# Tuning a nanobody against a YozE SAM-like protein

The target is a YozE SAM-like domain-containing protein from Sphingomonadaceae, possibly just one domain of it: MQTEDQYVETRPAFGAWLLKQRDRGDWVEGIADAARADRTFPRDGDTEAVRKRLREMGADGDAFAALEDAELDWMSY

The starting binder is a 115-residue nanobody: QLQLVESGGGLVQAGGSMRLSCAASRNSPPWSMGWHRQAPGKQRELVAKIISRRTNYADSVKGRFTISRDNTKNTVYLQMNSLKVEDTAVYYCAASLFVYSPYYWGQGTQVTVSS

Predicted complex (target, then binder):
């Protein structure tokens, strides 16, 4: 039976999805590695929460470009 | 706790070519690796940078220099073609382990381009 609660689990929150990214061979992997090492990473956060956290940590412009690629991949999940 | 070892510098005639190498002393690849240079009386400037498979170049070297990476040796290369006297500088390998880590620097290698 399809319910409103069931579809919530078909695509995880962006933060949770990013934390699971491994063995990619692209620069999104570097962002995911950093997220896993961050004790206060917003693991249930949306794209803006994650972007805000990277900003707080002092990530450079290349990191934000990699984050944009991650967001595109996440939207296709 | 990252050591960077440069090699390949020296003297070369204008119009010539030279390849620089930089080996990192760790098994896991850094977030970024690249090359900066400092000519006498000038500030250190970025020459080329590689993150994963993405490259970025200073405008003054585009089309002449190529950065590449050998993941099996954890080594980055700078192929320098069509060298000009203005390319004379000390070239420094640089790397950042994480997206927000400070840079680690090699000791530098002199490149001298003679007319």
């Amino acid at each position: 039976m399809q319910t409103e609660d069931q579809y919530v689990e078909t695509r995880p929150a962006f933060g949770a999805w990013l934390l699971k990214q491994r063995d990619r061979g692209d620069w999104v992997e570097g962002i995911a590695d950093a997220a896993r090492a961050d004790r206060t990473f917003p693991r249930d956060g949306d794209t803006e929460a994650v972007r805000k956290r990277l900003r707080e940590m002092g990530a450079d412009g290349d990191a934000f470009a990699a984050l944009e690629d991650a967001e595109l991949d996440w939207m296709s999940y | 706790q990252l050591q960077l070892v440069e090699s390949g510098g020296g003297l070369v005639q204008a119009g010539g070519s030279m390849r620089l190498s930089c080996a990192a002393s760790r098994n896991s690849p850094p977030w970024s690796m690249g090359w900066h240079r400092q000519a006498p009386g000038k500030q250190r400037e970025l020459v080329a940078k590689i993150i994963s498979r993405r490259t970025n170049y200073a405008d003054s070297v585009k089309g002449r220099f190529t950065i590449s990476r050998d993941n099996t040796k954890n080594t980055v290369y700078l192929q320098m073609n069509s060298l000009k006297v203005e390319d004379t500088a000390v070239y420094y390998c640089a790397a950042s382990l994480f997206v927000y880590s400070p840079y680690y620097w090699g000791q530098g290698t002199q490149v001298t381009v003679s007319s």

The site combines helical target residues, including W27, G30, I31, A34, M57, D62 and D69, with loops around G25 and D60. From the nanobody's CDR1, W31 rests against target W27, G30, D62 and A63. In CDR2, I51, S52 and R54 also lie against target W27, while S52 and R53 hydrogen-bond to the backbone of target G25. Binder K49 and R54 form salt bridges with target D62 and D69, respectively. In CDR3, V99 meets target I31 and A63, and Y100 meets target M57.

Residues are numbered sequentially along each chain, without an antibody scheme. Every substitution is in the nanobody, and each trial is compared with the running best, initially the starting design. All structures and binding outcomes here are predicted rather than measured.

## CDR1 and CDR2 around target W27

Trial 1 pairs R54I with Y100V, and the predicted effect on binding is unfavorable. Isoleucine cannot keep arginine's salt bridge to target D69, and valine has less reach toward target M57 than tyrosine. The variant has no reliable pose, and neither substitution can be blamed alone.

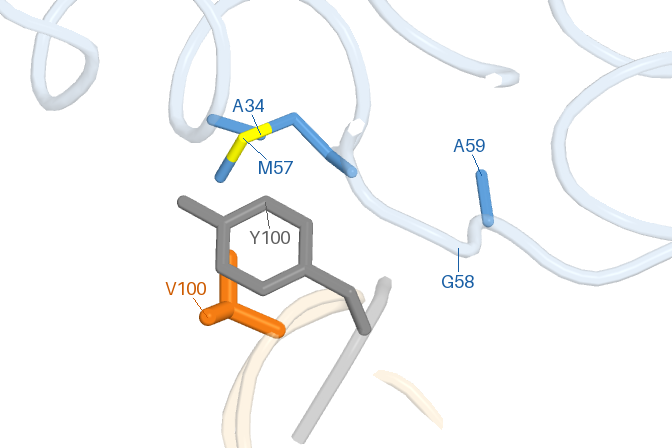
Y100V, overlaid on the earlier pose, near target A34, M57, G58 and A59, with the old side chain gray, the new one orange and target residues blue. In every panel, a dashed line is a polar contact in that particular model; only those that persist from model to model count as bonds in the text.

In trial 2, there is reason to expect that R54L makes binding weaker. Arginine offers both a long stem against target W27 and a charged tip beside D69. Leucine's contacts cannot be assigned with confidence, but the result suggests that hydrophobic bulk alone is not enough here.

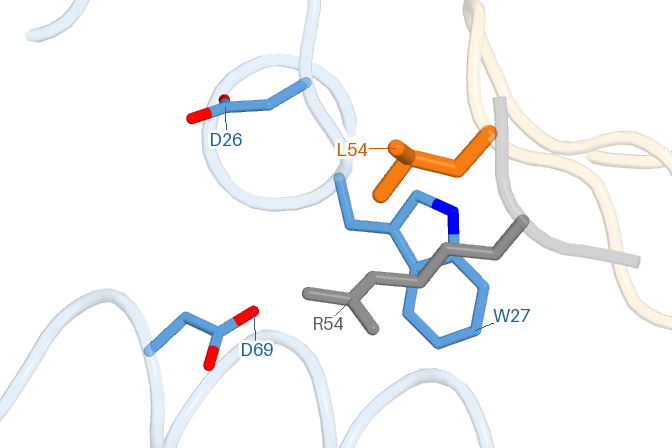
R54L beside target D26, W27 and D69.

Trial 3 places W31Y in the running best, where it seems unfavorable to predicted binding. Tryptophan spans target W27, G30, D62 and A63, and the tyrosine variant finds no dependable placement. Glycine and alanine leave room on a helix for a broad ring, which tyrosine may fill less well.

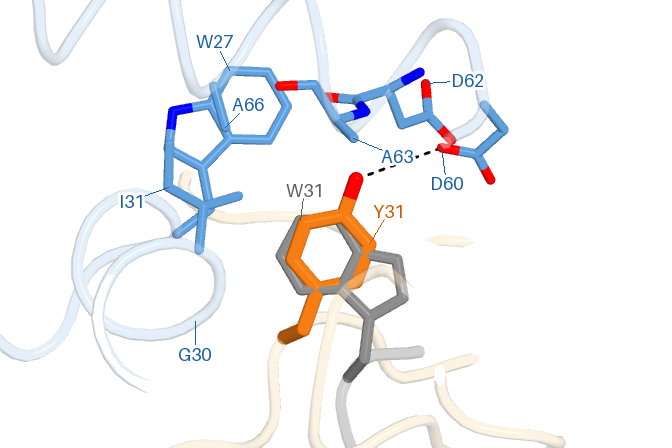
W31Y among target W27, G30, I31, D62 and A63.

Trial 4 tries R53Y, and modelled binding holds about steady. Arginine's hydrogen bond to the backbone of target G25 gives way to a glancing contact, so that bond appears to contribute little in this design. The substitution is not carried forward.

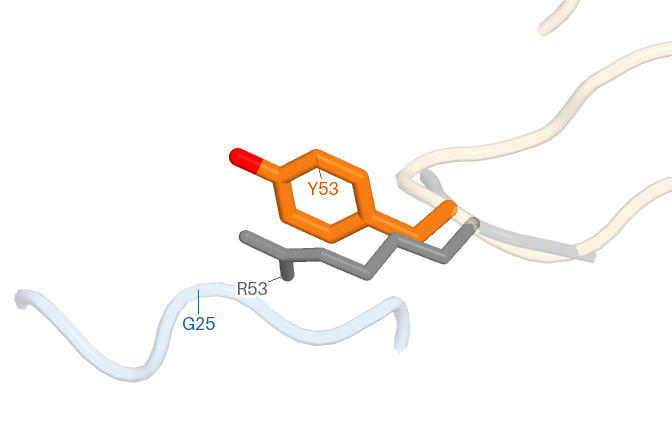
R53Y next to target G25.

Following W31Y and I51L in trial 5, the complex shows impaired binding in the prediction. Binder I51 normally sits against target W27 and D62, and the new contacts are uncertain. Since W31Y is unfavorable alone, the result shows only that leucine does not rescue it.

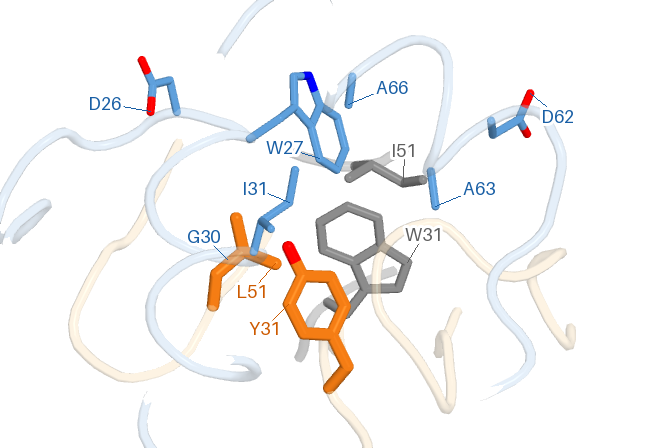
W31Y and I51L near target W27, G30, D62 and A63.

Trial 6 combines I51R and R54L, with an unfavorable computed effect on binding. Both original residues touch target W27, and the bridge to target D69 is no longer possible. No trustworthy pose emerges, and R54L could account for the decline by itself.

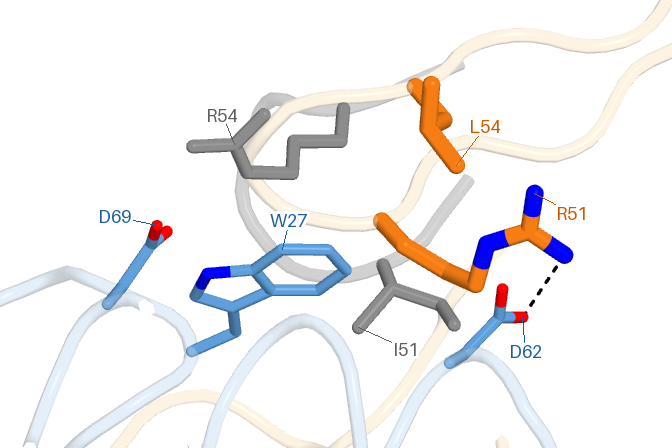
I51R and R54L with target W27, D62 and D69.

In trial 7, W31P with R53K is expected to weaken binding. Proline removes the broad ring beside target G30 and constrains the backbone, while lysine keeps the charge near target G25. Losing the ring is a plausible cause, though it is not isolated and the binding geometry is unresolved.

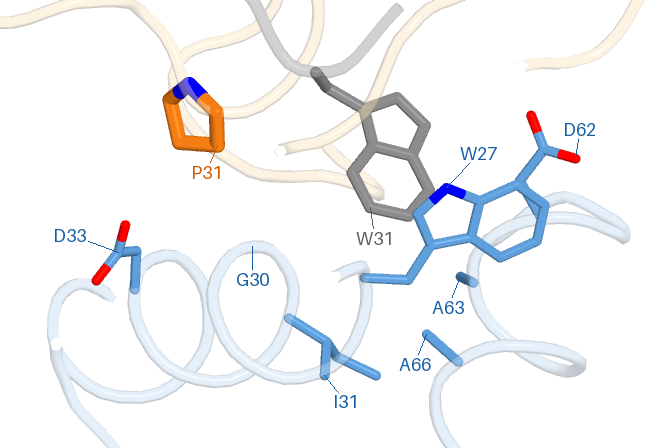
W31P facing target W27, G30, I31, D62 and A63.

Trial 8 introduces W31N and Y100R, which seem highly unfavorable to modelled binding. Polar side chains replace aromatic rings at two patches, around target W27 and target M57, and the nanobody cannot be placed reliably. The large drop may reflect losing nonpolar cover at both.

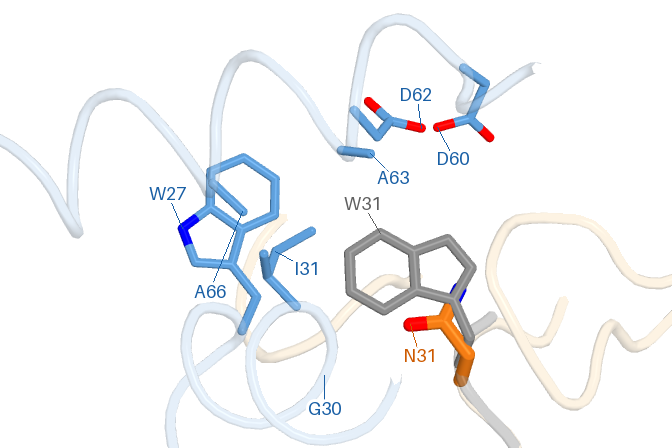
W31N, overlaid on the earlier pose, near target W27, G30, D62 and A63.

## The target loops at G25 and D60

Trial 9 tries S52G with F98G, and predicted binding rises. Serine's hydrogen bond to target G25 and its packing against D26 and W27 dwindle to a light touch on G25. Binder position 98 has no stable contact before or after, but Y100 gains one with target G58.

These contacts do not readily explain the gain. Glycine may let the binder loops settle differently, though neither substitution is tested alone. Both enter the running best.

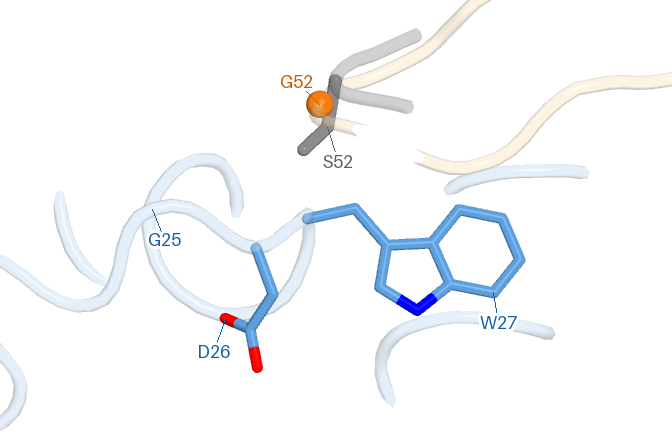
S52G beside target G25, D26 and W27.

Following W31R and I51N in trial 10, computed binding is impaired. In the running best, both original residues lie against target W27 and D62, and binder W31 also hydrogen-bonds to target D60. The variant lacks a credible pose, suggesting that nearby acidic residues do not make polar side chains a good replacement for this packing.

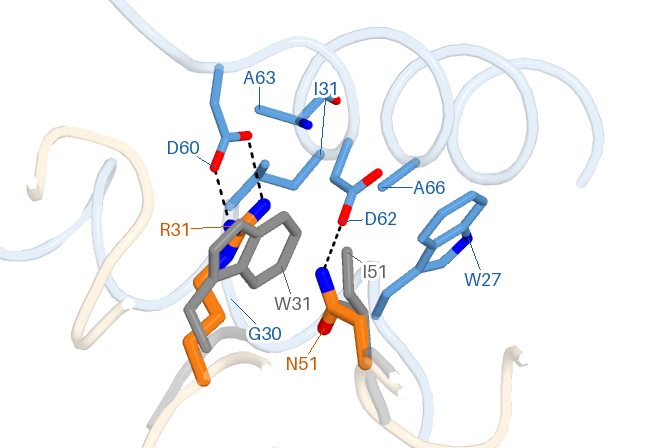
W31R and I51N near target W27, G30, D60 and D62.

Trial 11 makes S96K and Y103D, and the predicted effect on binding is favorable. Neither original residue holds a steady contact. The new K96 just grazes target D60, and D103 remains unengaged. Elsewhere, binder W31 gains target I31, and binder V99 trades target A63 for A34.

A positive charge near the acidic loop may help, as may the adjusted packing, but the credit belongs to the pair. Both are carried forward.

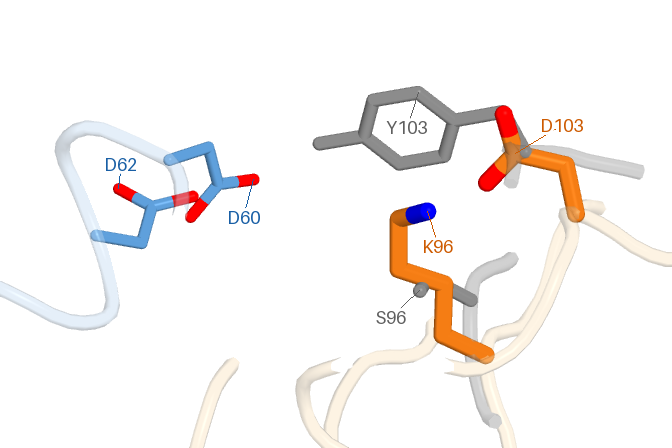
S96K and Y103D with target D60 and D62.

## The helical face at W27, D62 and D69

In trial 12, there is reason to expect that R54G makes binding far weaker. Glycine keeps neither the packing against target W27 nor the bridge to D69, and binder R53 loses its hydrogen bond to target G25. Removing the side chain may both uncover the target ring and loosen CDR2.

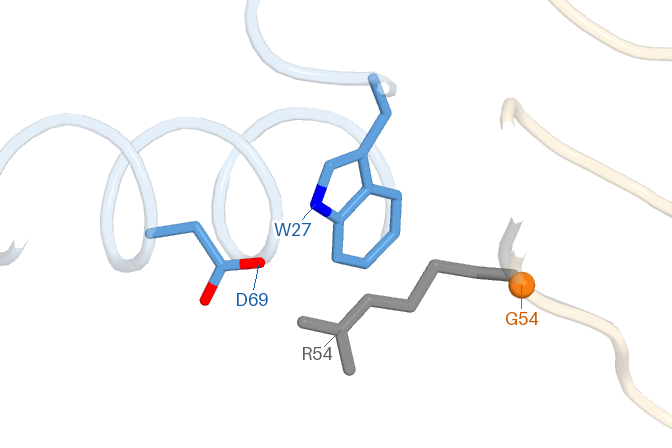
R54G near target W27 and D69.

Trial 13 puts K49T into the running best, and it appears unfavorable to computed binding. Lysine forms a salt bridge with target D62, whereas the short, neutral threonine makes no lasting contact. The lost charge pair is the likely cause.

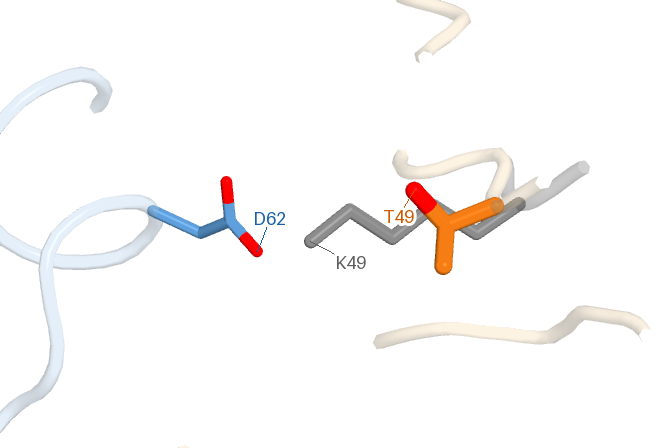
K49T opposite target D62.

Trial 14 tries W31L with G52L, and modelled binding drops sharply. One leucine replaces the ring spread between target W27 and A63. The other adds bulk where glycine only skims target G25, D26 and W27. Lost packing and crowding are both possible, but there is no firm pose to distinguish them.

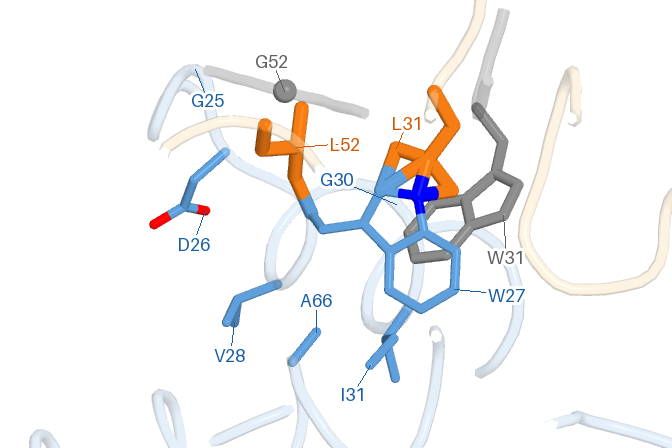
W31L and G52L near target G25, D26, W27, G30 and I31.

Following W31L and I51L in trial 15, predicted binding is greatly impaired. Binder L31 touches target I31, A63 and A66, and binder L51 keeps only target D62, so both leave target W27.

The pose shifts, separating binder R54 from target W27 and binder V99 from target A34. Binder P29 now meets target G25 and D26, while R53 exchanges its hydrogen bond to target G25 for a backbone bond to D69. The new contacts apparently cannot make up for dismantling the cluster around target W27.

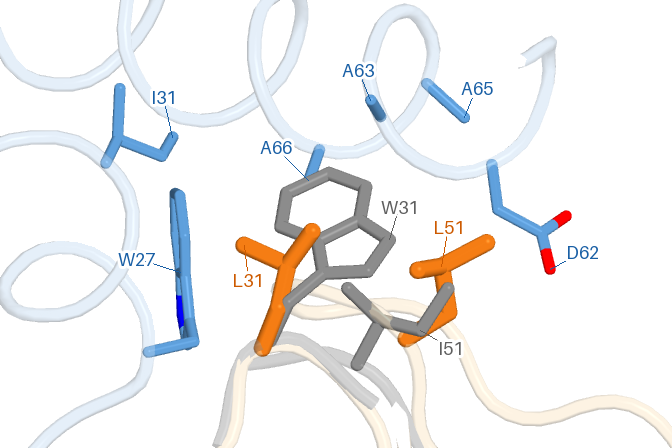
W31L and I51L, with the old binder overlaid on the new pose, near target W27, I31, D62, A63 and A66.

Trial 16 makes R54E, whose computed effect on binding is favorable. Glutamate still lies against target W27, but the salt bridge becomes a pairing of like charges with target D69. That would normally repel, so the contacts do not explain the gain.

Set beside leucine and glycine, the result suggests that this position suits a flexible stem with a charged end, and that the bridge itself is dispensable. E54 joins the running best.

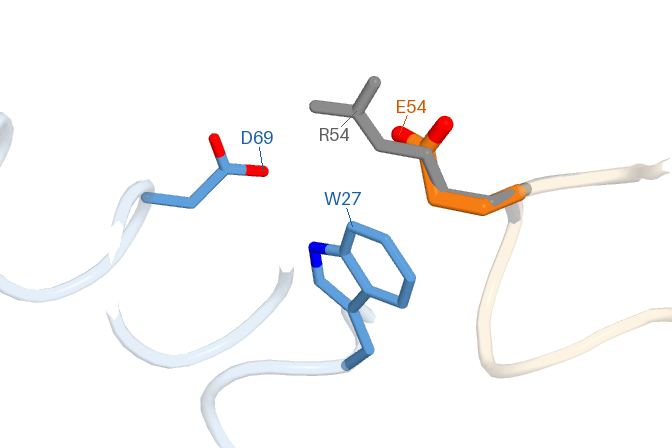
R54E beside target W27 and D69.

In trial 17, W31Y with E54R is expected to make binding much weaker. The pose shifts, and tyrosine retains only target G30 and I31. Arginine leaves target W27 to lie against A65 and D69, hydrogen-bonding to the A65 backbone and bridging to E68 and D69. Binder P29 also gains target G25. Each substitution goes against an earlier single comparison, and the added salt bridges do not compensate.

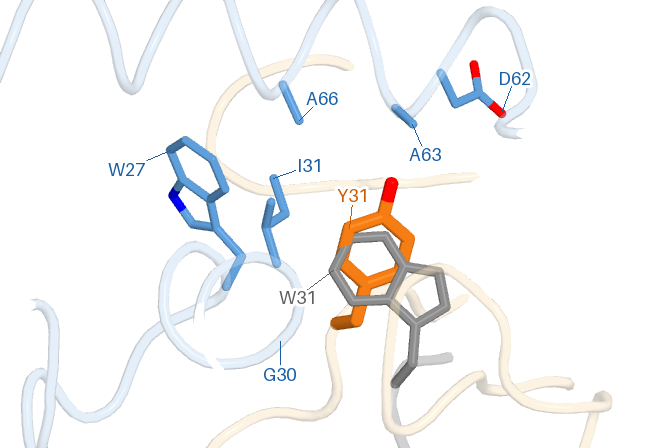
W31Y with target W27, G30, I31, D62 and A63.

Trial 18 brings in R53Y and E54I, which seem unfavorable to predicted binding. Tyrosine rests on target G25 but lacks arginine's hydrogen bond there and its contact with D26. Isoleucine, like glutamate, touches target W27. The earlier neutrality of R53Y points toward E54I as the cause, although that test used a different background.

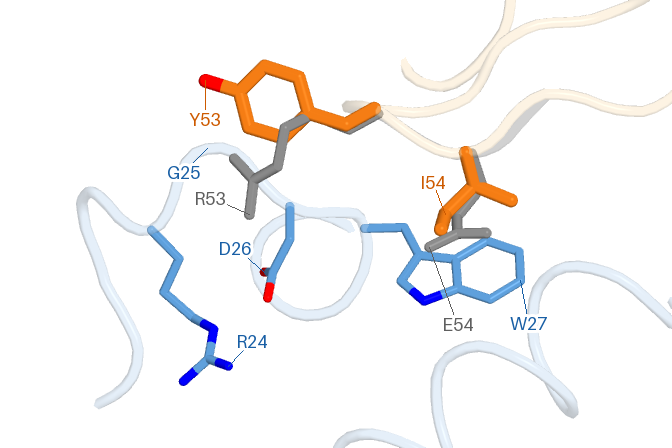
R53Y and E54I near target R24, G25, D26 and W27.

Trial 19 tries I51K, and modelled binding falls steeply. Isoleucine fits against target W27 and D62, while the lysine variant has no convincing placement. Although lysine could in principle pair with target D62, this position probably needs compact, nonpolar packing.

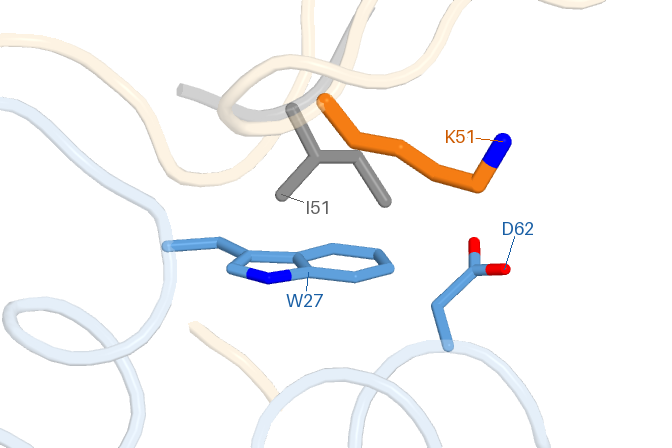
I51K beside target W27 and D62.

## The whole interface

The best design comes from trial 16 and carries S52G, R54E, S96K, F98G and Y103D. It ranks far above the start in predicted binding, and its interface is modelled with confidence.

Its sequence is: QLQLVESGGGLVQAGGSMRLSCAASRNSPPWSMGWHRQAPGKQRELVAKIIGRETNYADSVKGRFTISRDNTKNTVYLQMNSLKVEDTAVYYCAAKLGVYSPDYWGQGTQVTVSS

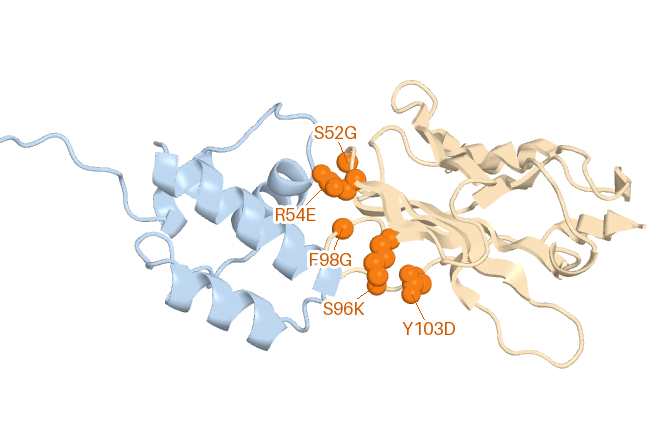
The final complex, with the target pale blue, the binder pale orange and side chains that differ from the start as orange spheres.

The predictions favor a binder that surrounds target W27, with a broad tryptophan at position 31 and a nonpolar isoleucine at 51, supported by lysine at 49 pairing with target D62. At position 54 they favor a charged side chain that reaches target W27, glutamate over arginine. Position 53 appears more tolerant.

Binder V99 and Y100 extend the interface over target I31, A34, M57 and A59, though neither is tested alone. Glycines at 52 and 98 are favored as a pair, as are K96 and D103.

The predictions argue against shrinking W31, putting a charge at 51, replacing K49 with a short neutral residue, or using glycine or a branched hydrophobic residue at 54. Although the site is acidic, they give no support to adding positive charge at the expense of packing around target W27.